Sequence changes in a minibinder against a glyoxalase family protein

The target was a glyoxalase family protein, possibly a single domain of it; the family is best known for its enzymes, many of which depend on a metal ion. The binder was a minibinder of 90 residues. Every structure and every judgement of binding given here was computed, not measured, and whether any of these designs binds in reality is unknown.

Target sequence: MFSHVCIGVVDFDRAFAFYSTQAEALGLSLRFVDRASPWAGWQPAEGGRPLFVITAPYDGKPATPGNGQMTAFLAADRKTVDRCHALALSMGATCEGPPGLRPEYHANYYGAYFRDADGNKICVCVHDPLP

Starting binder sequence: GYSIEDLIKGPIEIDLENGKKLLLMVPLFEEDNVRGVAMLETPDRVLGYIAFEMDKKTGKIKVLINGKIKKELKNLDELIEYAKEEFKNQ

Predicted structure:
């Protein structure tokens, strides 16, 4: 479906540390990093696509978040959702919704929401039932 | 006791009662400080967490809530005891 998803970041080193932590918790692997550009991308554990990319904007202006936009990561289980949210907040992210069921979507939807330091809204969720 | 060198090698896991664990890890190393988290875990969930900063030279710890210092501690061993008390009713 997607080749890649890209978000803009202002402080690349801060964003790289933040998303490296999230990627480790999610089981994603670093595919590339170029600090001169700067940009970096992560892939699924098994390789391939989609990629999640953080980048300085092409036009050279400071990144801004898109109103109403959100990138949602699929977690392996609910503990991973919990860990991602706790790690994000410990690194200065803003909570936009604690880990929990959201039955208005469907019975087993379990998700957490936060904004990174640049205001990008992130979701981490899983659709499977409780173990 | 535990030190920053133990955290550099990887997360510290401490078994607690009733199948719970305390997991200490450092997602961010800064120039003068380390920012870390102590998480209370079951096999299925994270029940709570404590954010902290540790001075790289002295090992002194600041426990943070909403970015504000709630408590100052001498070292990681004191952080572990503080976390056990804070999570006692979880």
């Amino acid at each position: 479906m997607f080749s890649h998803v890209c978000i803009g970041v202002v402080d690349f080193d801060r964003a790289f540390a933040f998303y490296s932590t999230q990627a480790e918790a999610l089981g994603l692997s670093l595919r590339f990093v170029d600090r001169a550009s700067p940009w970096a991308g992560w892939q699924p554990a098994e390789g391939g696509r989609p990629l999640f990319v953080i980048t300085a904007p092409y036009d050279g202006k400071p990144a801004t978040p898109g109103n109403g936009q959100m990138t949602a990561f699929l977690a392996a289980d609910r503990k991973t959702v919990d860990r991602c949210h706790a790690l994000a907040l410990s690194m200065g992210a803003t909570c936009e919704g604690p880990p929990g069921l959201r039955p208005e979507y469907h019975a087993n939807y379990y998700g957490a929401y936060f904004r990174d330091a640049d205001g990008n809204k992130i979701c981490v969720c899983v659709h499977d039932p409780l173990p | 006791g535990y030190s920053i060198e133990d955290l550099i090698k990887g997360p510290i896991e401490i078994d607690l009662e009733n199948g719970k664990k305390l997991l200490l890890m450092v997602p961010l190393f800064e120039e003068d400080n380390v920012r870390g988290v102590a998480m209370l875990e079951t096999p299925d969930r994270v029940l709570g967490y404590i954010a902290f900063e540790m001075d790289k030279k002295t090992g002194k710890i600041k426990v943070l809530i909403n970015g504000k210092i709630k408590k100052e501690l001498k070292n990681l061993d004191e952080l572990i005891e503080y976390a056990k008390e804070e999570f006692k009713n979880q």

The site lay mostly on target helices and had two characters. One part was charged, with K79, D82 and R83, and Y110 on a strand nearby. The other ran through A86, L87, L89, S90 and M91 into the loop residues G92 and A93, and was largely nonpolar, with A17 and T21 from another helix beside it. In the starting model, binder residues E41, T42, D44, R45 and V46 met the charged part, while M25, P27, L28, V37, Y49 and A51 met the other. M39 lay against R83.

Each step below changed one or two binder residues in the best design so far, called the parent. A swap was carried forward only when the new design replaced the parent.

1. The first step joined two swaps, E41D/R45A. On strand 3 of the binder, E41 lay against target K79 and formed salt bridges with K79 and R83. In the loop that follows, R45 paired with D82 and hydrogen-bonded to Y110. The double swap was predicted to be severely damaging, and the parent stayed. No reliable placement emerged for either new residue. Alanine has no charge to offer D82, which probably contributed, but the share owed to the shorter D41 could not be separated.

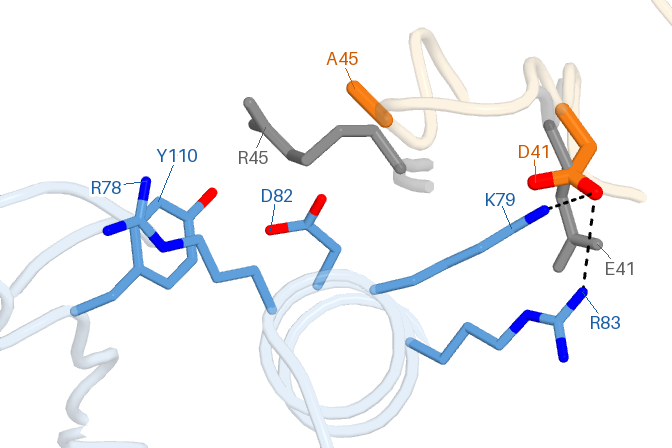
Binder swaps E41D and R45A, old side chains in gray and new ones in orange, near target residues K79, D82, R83 and Y110 in blue. Throughout, dashed lines are the polar contacts of just the one model drawn; the description keeps to bonds found in a majority of the models.

2. M25L changed a strand 2 residue that rested against target L87. By the model, the new design was about as likely to bind as the parent, which was kept. L25 made only slight contact with L87, and the backbone hydrogen bond from P27 to T21 disappeared. Both side chains are nonpolar and similar in size, which may be why so little changed.

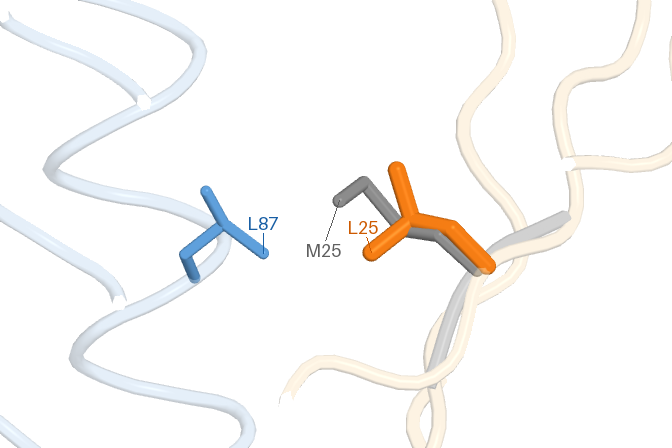
Binder swap M25L beside target residue L87.

3. R45I returned to the loop arginine, which was paired with target D82 and hydrogen-bonded to Y110. This single swap was predicted to bind more weakly, so R45 remained. The model gave no dependable position for I45. An uncharged side chain cannot form a salt bridge with D82, and that loss is the likeliest reason.

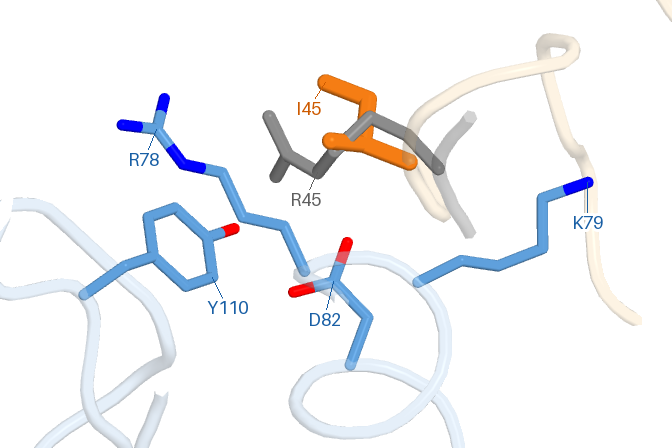
Binder swap R45I near target residues D82, Y110 and K79.

4. P27L replaced a strand 2 proline that touched target T21 and M91 and made a backbone hydrogen bond to T21. The variant was predicted to bind more tightly and became the new parent, carrying L27 forward. L27 gave up T21 and lay against S90 and M91. Leucine's larger nonpolar side chain probably suited M91 better.

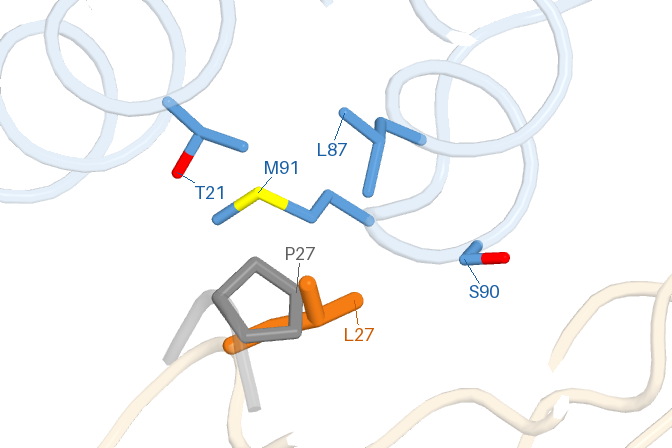
Binder swap P27L near target residues T21, L87, S90 and M91.

5. R35T/E41F paired two strand 3 swaps. R35 only grazed target S90, whereas E41 held its salt bridges with K79 and R83. The pair was much less likely to bind, by the model, and neither swap was kept. The new residues had no trustworthy placement. Phenylalanine brings no negative charge to two positively charged partners, a plausible cause, although R35T was not tested apart from it.

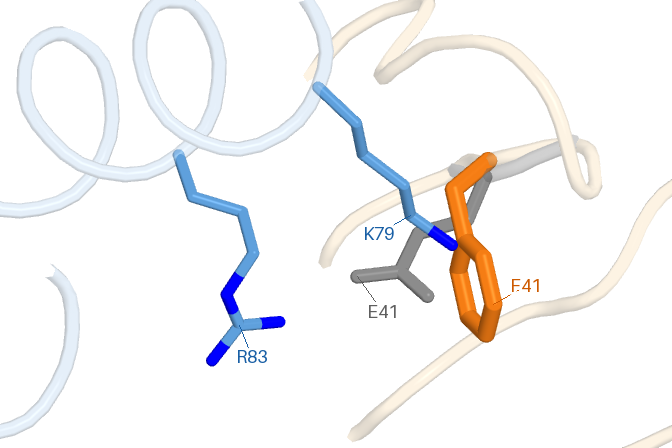
Binder swap E41F, laid onto the earlier design's pose, near target residues K79 and R83.

6. M39H/T42I followed. M39 made light contact with target R83 and A86, and T42 offered a backbone hydrogen bond to K79. Together the swaps were predicted to be strongly damaging, and the parent was unchanged. Neither residue could be placed with assurance. Histidine is more polar than methionine and may suit A86 less well, but the effect of T42I could not be told apart.

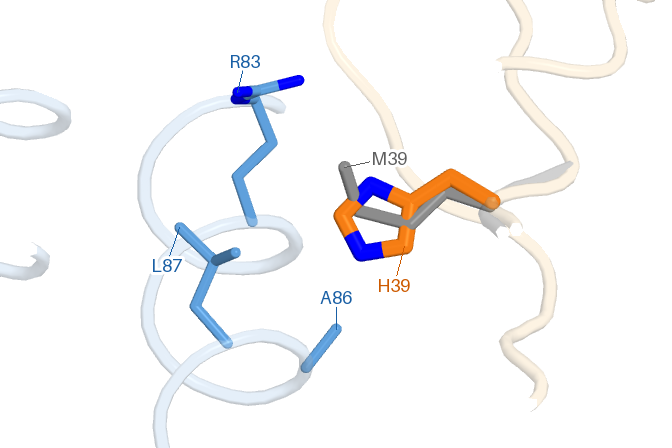
Binder swap M39H, laid onto the earlier design's pose, near target residues R83, A86 and L87.

7. P43E/G67Q altered two loops. P43 sat at the edge of contact with target K79, and G67 had no lasting contact. The combination was predicted to be advantageous, and both swaps were carried forward. E43 still touched K79 only lightly. The side chain of Q67 hydrogen-bonded to the backbone of S90 and lay against G92, while Y49 gained contact with S90. The new polar contact at Q67 may have helped, though the two swaps were not separated.

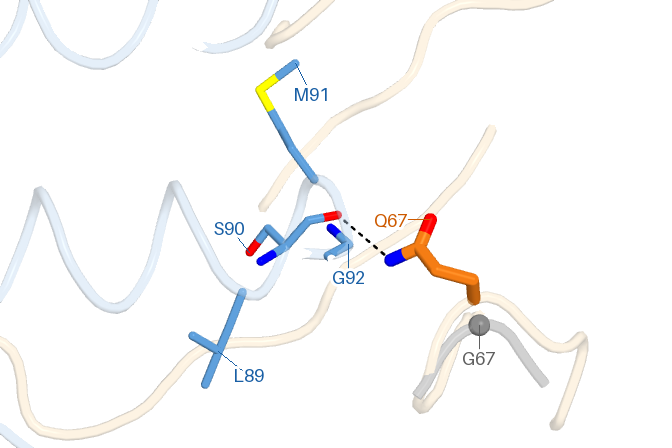
Binder swap G67Q near target residues L89, S90, M91 and G92.

8. L27P/L28M restored proline at position 27 and changed its neighbour. In the parent, L27 lay against target M91 and L28 brushed A17. The result was predicted to bind more weakly, and L27 and L28 were retained. P27 touched T21, L87 and M91, M28 reached M91, and E43 gained a backbone hydrogen bond to K79. These contacts look no poorer than the parent's, so they do not explain the result.

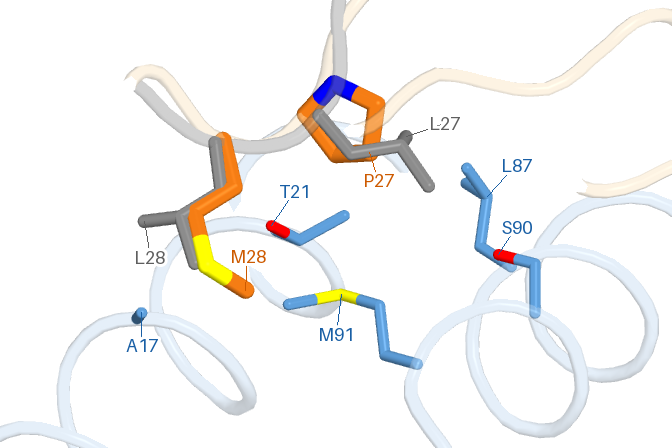
Binder swaps L27P and L28M near target residues A17, T21, L87, S90 and M91.

9. M39F/Q90L combined a strand 3 swap with one at the last residue of the chain. M39 packed against target R83; Q90 had no lasting contact. A large loss of binding was predicted, and the parent stood. F39 met R83, A86 and L87, and L27 gained L87, but V37 lost S90. The rigid aromatic ring may have fitted less easily than flexible methionine. L90 still had no lasting contact.

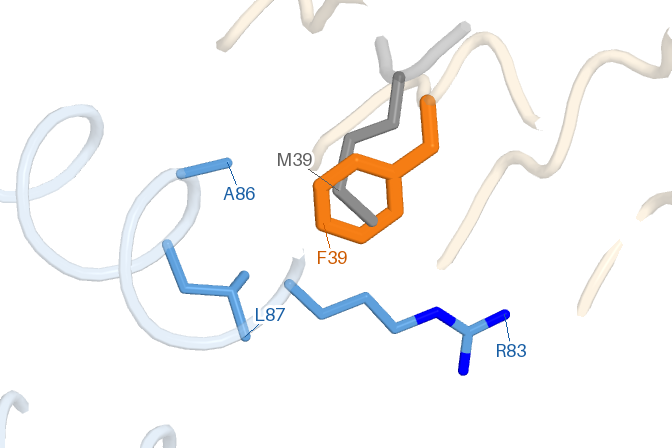
Binder swap M39F near target residues R83, A86 and L87.

10. N33T/M39F tried the same phenylalanine with a different partner. N33 had no lasting contact with the target, and M39 again lay on R83. The model once more judged the variant far less likely to bind, and neither swap was kept. F39 touched R83 and L87, but V37 and A51 lost S90, and Q67 lost G92. Accommodating the ring may have disturbed these neighbours; T33 made no lasting contact of its own.

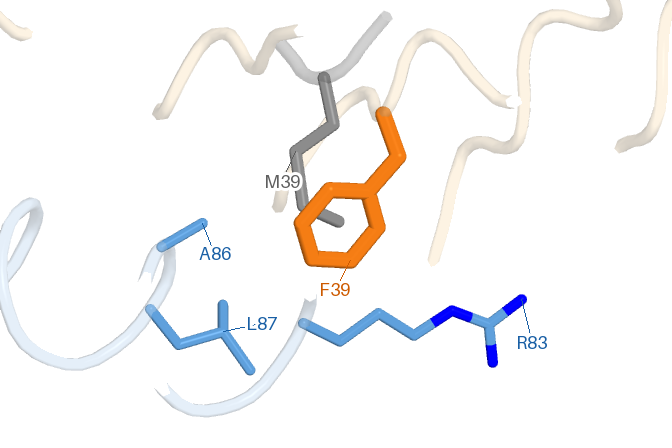
Binder swap M39F, from the design that also carried N33T, near target residues R83, A86 and L87.

11. M25Q placed a polar side chain on strand 2, where M25 no longer had a steady target contact. The swap was predicted to be tolerated, with binding about level with the parent, which was retained. Q25 formed a hydrogen bond to target R83, and M39 gained contact with A86. Why these additions brought no predicted benefit is not clear from the contacts.

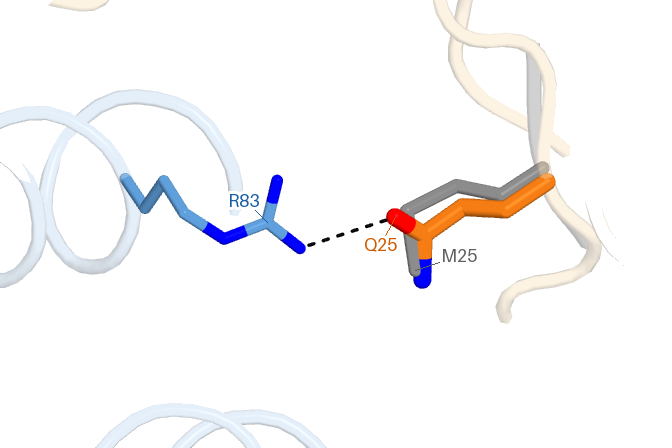
Binder swap M25Q near target residue R83.

12. L28Y/D32K changed a strand 2 residue that grazed target A17 and a loop residue that touched nothing steadily. Predicted binding was essentially unaltered, and the parent continued. Y28 lay against A17 and M91, K32 remained without lasting contact, and V46 gained K79. Tyrosine is large enough to reach more of the surface, yet this seemed to add nothing overall.

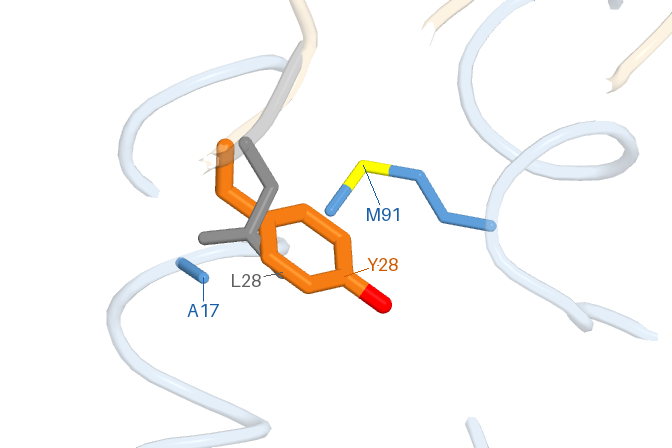
Binder swap L28Y near target residues A17 and M91.

13. Q67F replaced the loop glutamine whose side chain hydrogen-bonded to the backbone of target S90 and lay against G92. The new design was less likely to bind, by the model, so Q67 stayed. F67 packed against M91 and G92 without the hydrogen bond. A large nonpolar ring was probably a poorer match here than a polar side chain.

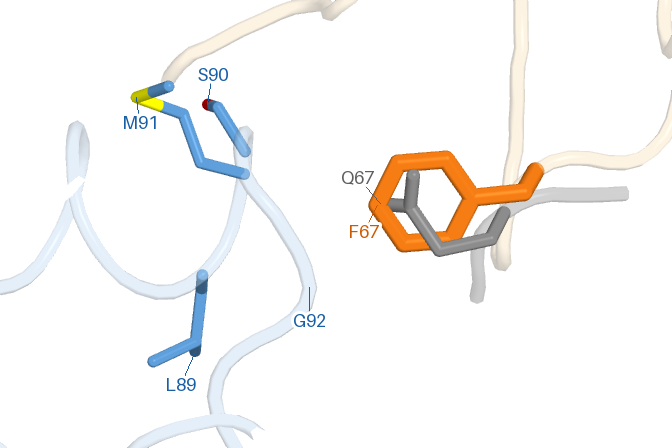
Binder swap Q67F near target residues L89, S90, M91 and G92.

14. V37T/Q67R changed strand 3 and the same loop together. V37 packed against target S90, and Q67 held its contacts with S90 and G92. Tighter binding was predicted, and T37 and R67 both entered the new parent. T37 hydrogen-bonded to S90, while the side chain of R67 did so to the backbone of G92. L27 gained L87 and S90, and V46 gained K79. Polar threonine may suit polar S90 better than valine did, but this step alone could not divide the credit.

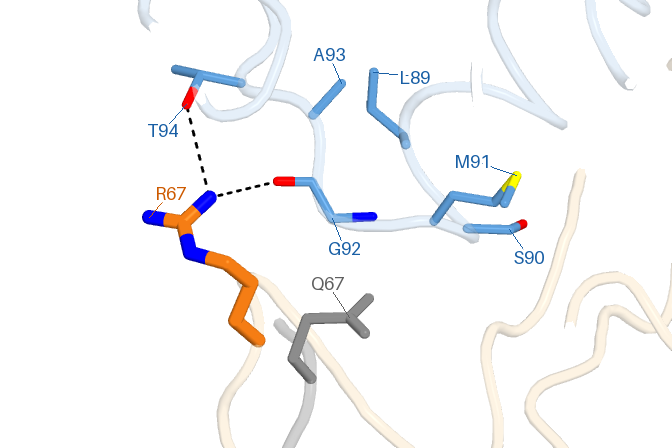
Binder swap Q67R near target residues S90, M91, G92, A93 and T94.

15. R67Q reversed one half of that change, with T37 left in place. R67 had been hydrogen-bonded to the backbone of target G92 and packed against it. The reversal was predicted to be neutral, and the parent kept R67. Q67 still lay against G92, without the hydrogen bond. Since glutamine served about as well as arginine, most of the preceding gain probably came from V37T.

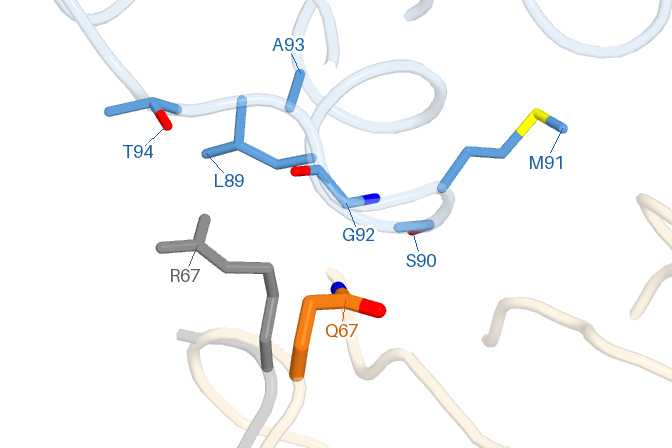
Binder swap R67Q near target residues S90, M91, G92, A93 and T94.

16. L28Y/Y49A brought back tyrosine at 28 and removed one from strand 4. L28 skimmed target A17 and M91, whereas Y49 packed against A86, L89 and S90. The pair was predicted to be damaging, and neither swap was adopted. Y28 lay on M91, but A49 barely reached A86 and S90, and L27 lost L87. Alanine is much smaller than tyrosine, a likely cause, especially as L28Y had earlier been tolerated alongside D32K.

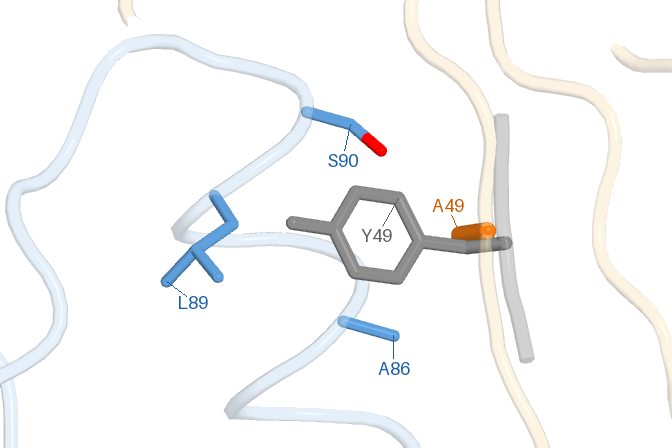
Binder swap Y49A near target residues A86, L89 and S90.

17. M39F/R67Q paired the strand 3 phenylalanine with the loop glutamine. M39 now packed against target R83, A86 and L87, and R67 held G92. Binding was predicted to be much weaker, and the parent was unchanged. F39 kept R83 and L87 but not A86; T37 lost its hydrogen bond to S90, and L27 left S90 and M91 for T21. Because R67Q alone had been neutral, the ring at 39 was the likelier source of harm.

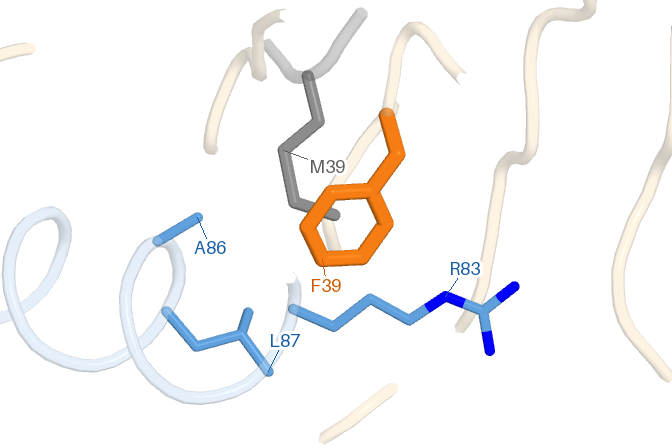
Binder swap M39F, from the design that also carried R67Q, near target residues R83, A86 and L87.

18. T37S/Y49A altered the hydrogen-bonding partner of target S90 and the tyrosine packed on A86, L89 and S90. The model predicted a severe loss, and both original residues remained. The whole pose shifted: S37 only grazed L87, A49 met A86 and L87, and R67 lost G92. The small alanine probably left a poorer fit again, but T37S was never tested alone.

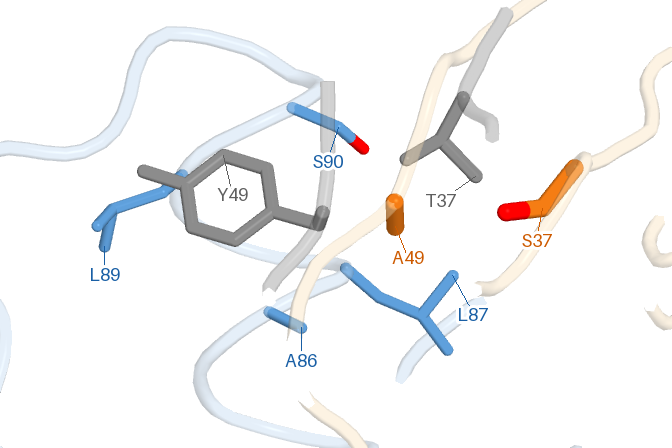
Binder swaps T37S and Y49A near target residues A86, L87, L89 and S90.

19. M39F was finally made by itself, replacing the methionine against target R83, A86 and L87. It was predicted to be highly damaging, and M39 stayed. F39 still touched R83 and L87, but T37 lost its hydrogen bond to S90, and L27 exchanged S90 and M91 for T21. With no second swap to blame, the aromatic ring itself seems poorly suited, perhaps because it displaces its neighbours.

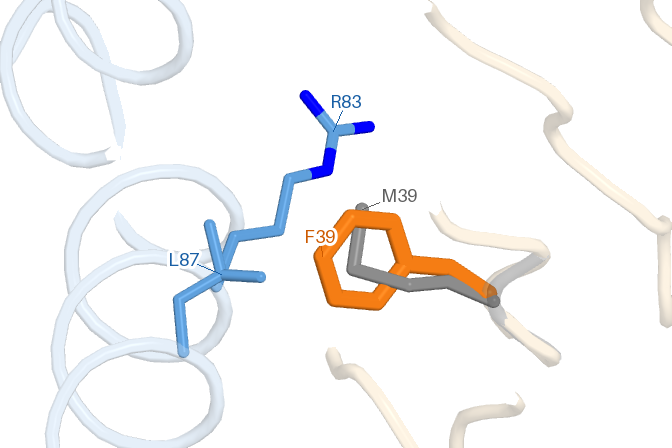
Binder swap M39F, with the old binder laid onto the new pose, near target residues R83 and L87.

The best design overall was therefore the parent formed at step 14, which differed from the start by P27L, V37T, P43E and G67R. It was predicted to bind far more tightly than the starting design.

Final binder sequence: GYSIEDLIKGPIEIDLENGKKLLLMVLLFEEDNVRGTAMLETEDRVLGYIAFEMDKKTGKIKVLINRKIKKELKNLDELIEYAKEEFKNQ

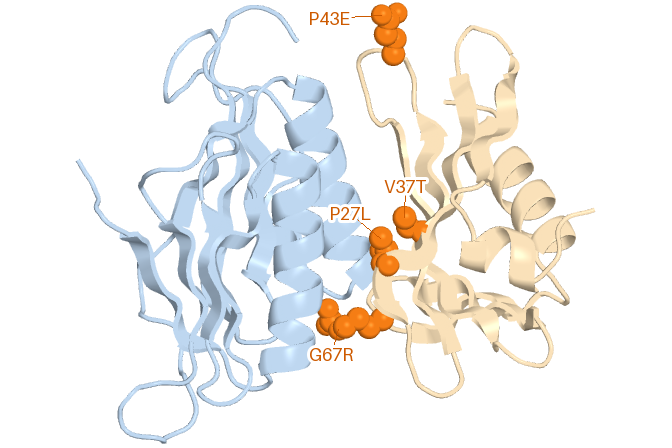
The whole final complex, with the target in pale blue, the binder in pale orange, and the side chains that differ from the start as orange spheres.

Taken together, the predictions favor a binder that answers both halves of this site. Toward target K79 and R83, they favor a negative charge at binder position 41; glutamate served, while aspartate and phenylalanine appeared only in failed pairs. Toward D82 and Y110, they favor arginine at 45, since isoleucine alone was harmful. The backbone at 42 and 46 also contributes hydrogen bonds, to K79 and D82.

Along A86 to M91, the predictions favor leucine at 27, flexible methionine at 39, threonine at 37 and a large aromatic tyrosine at 49. Phenylalanine at 39 is the clearest thing to avoid, having failed alone and in every pairing. Alanine at 49 is also best avoided, although it was seen only in pairs. Histidine at 39 and serine at 37 carry the same doubt.

At 67, near G92, a polar side chain is favored over phenylalanine, with glutamine and arginine nearly interchangeable. Glutamate at 43 belongs to a favorable pair, but its own share is unknown. Positions 25 and 28 look more permissive: leucine or glutamine was tolerated at 25, and tyrosine at 28 in one pairing. Extra contacts there did not bring stronger predicted binding, a reminder that the number of contacts matters less than whether the whole interface holds together.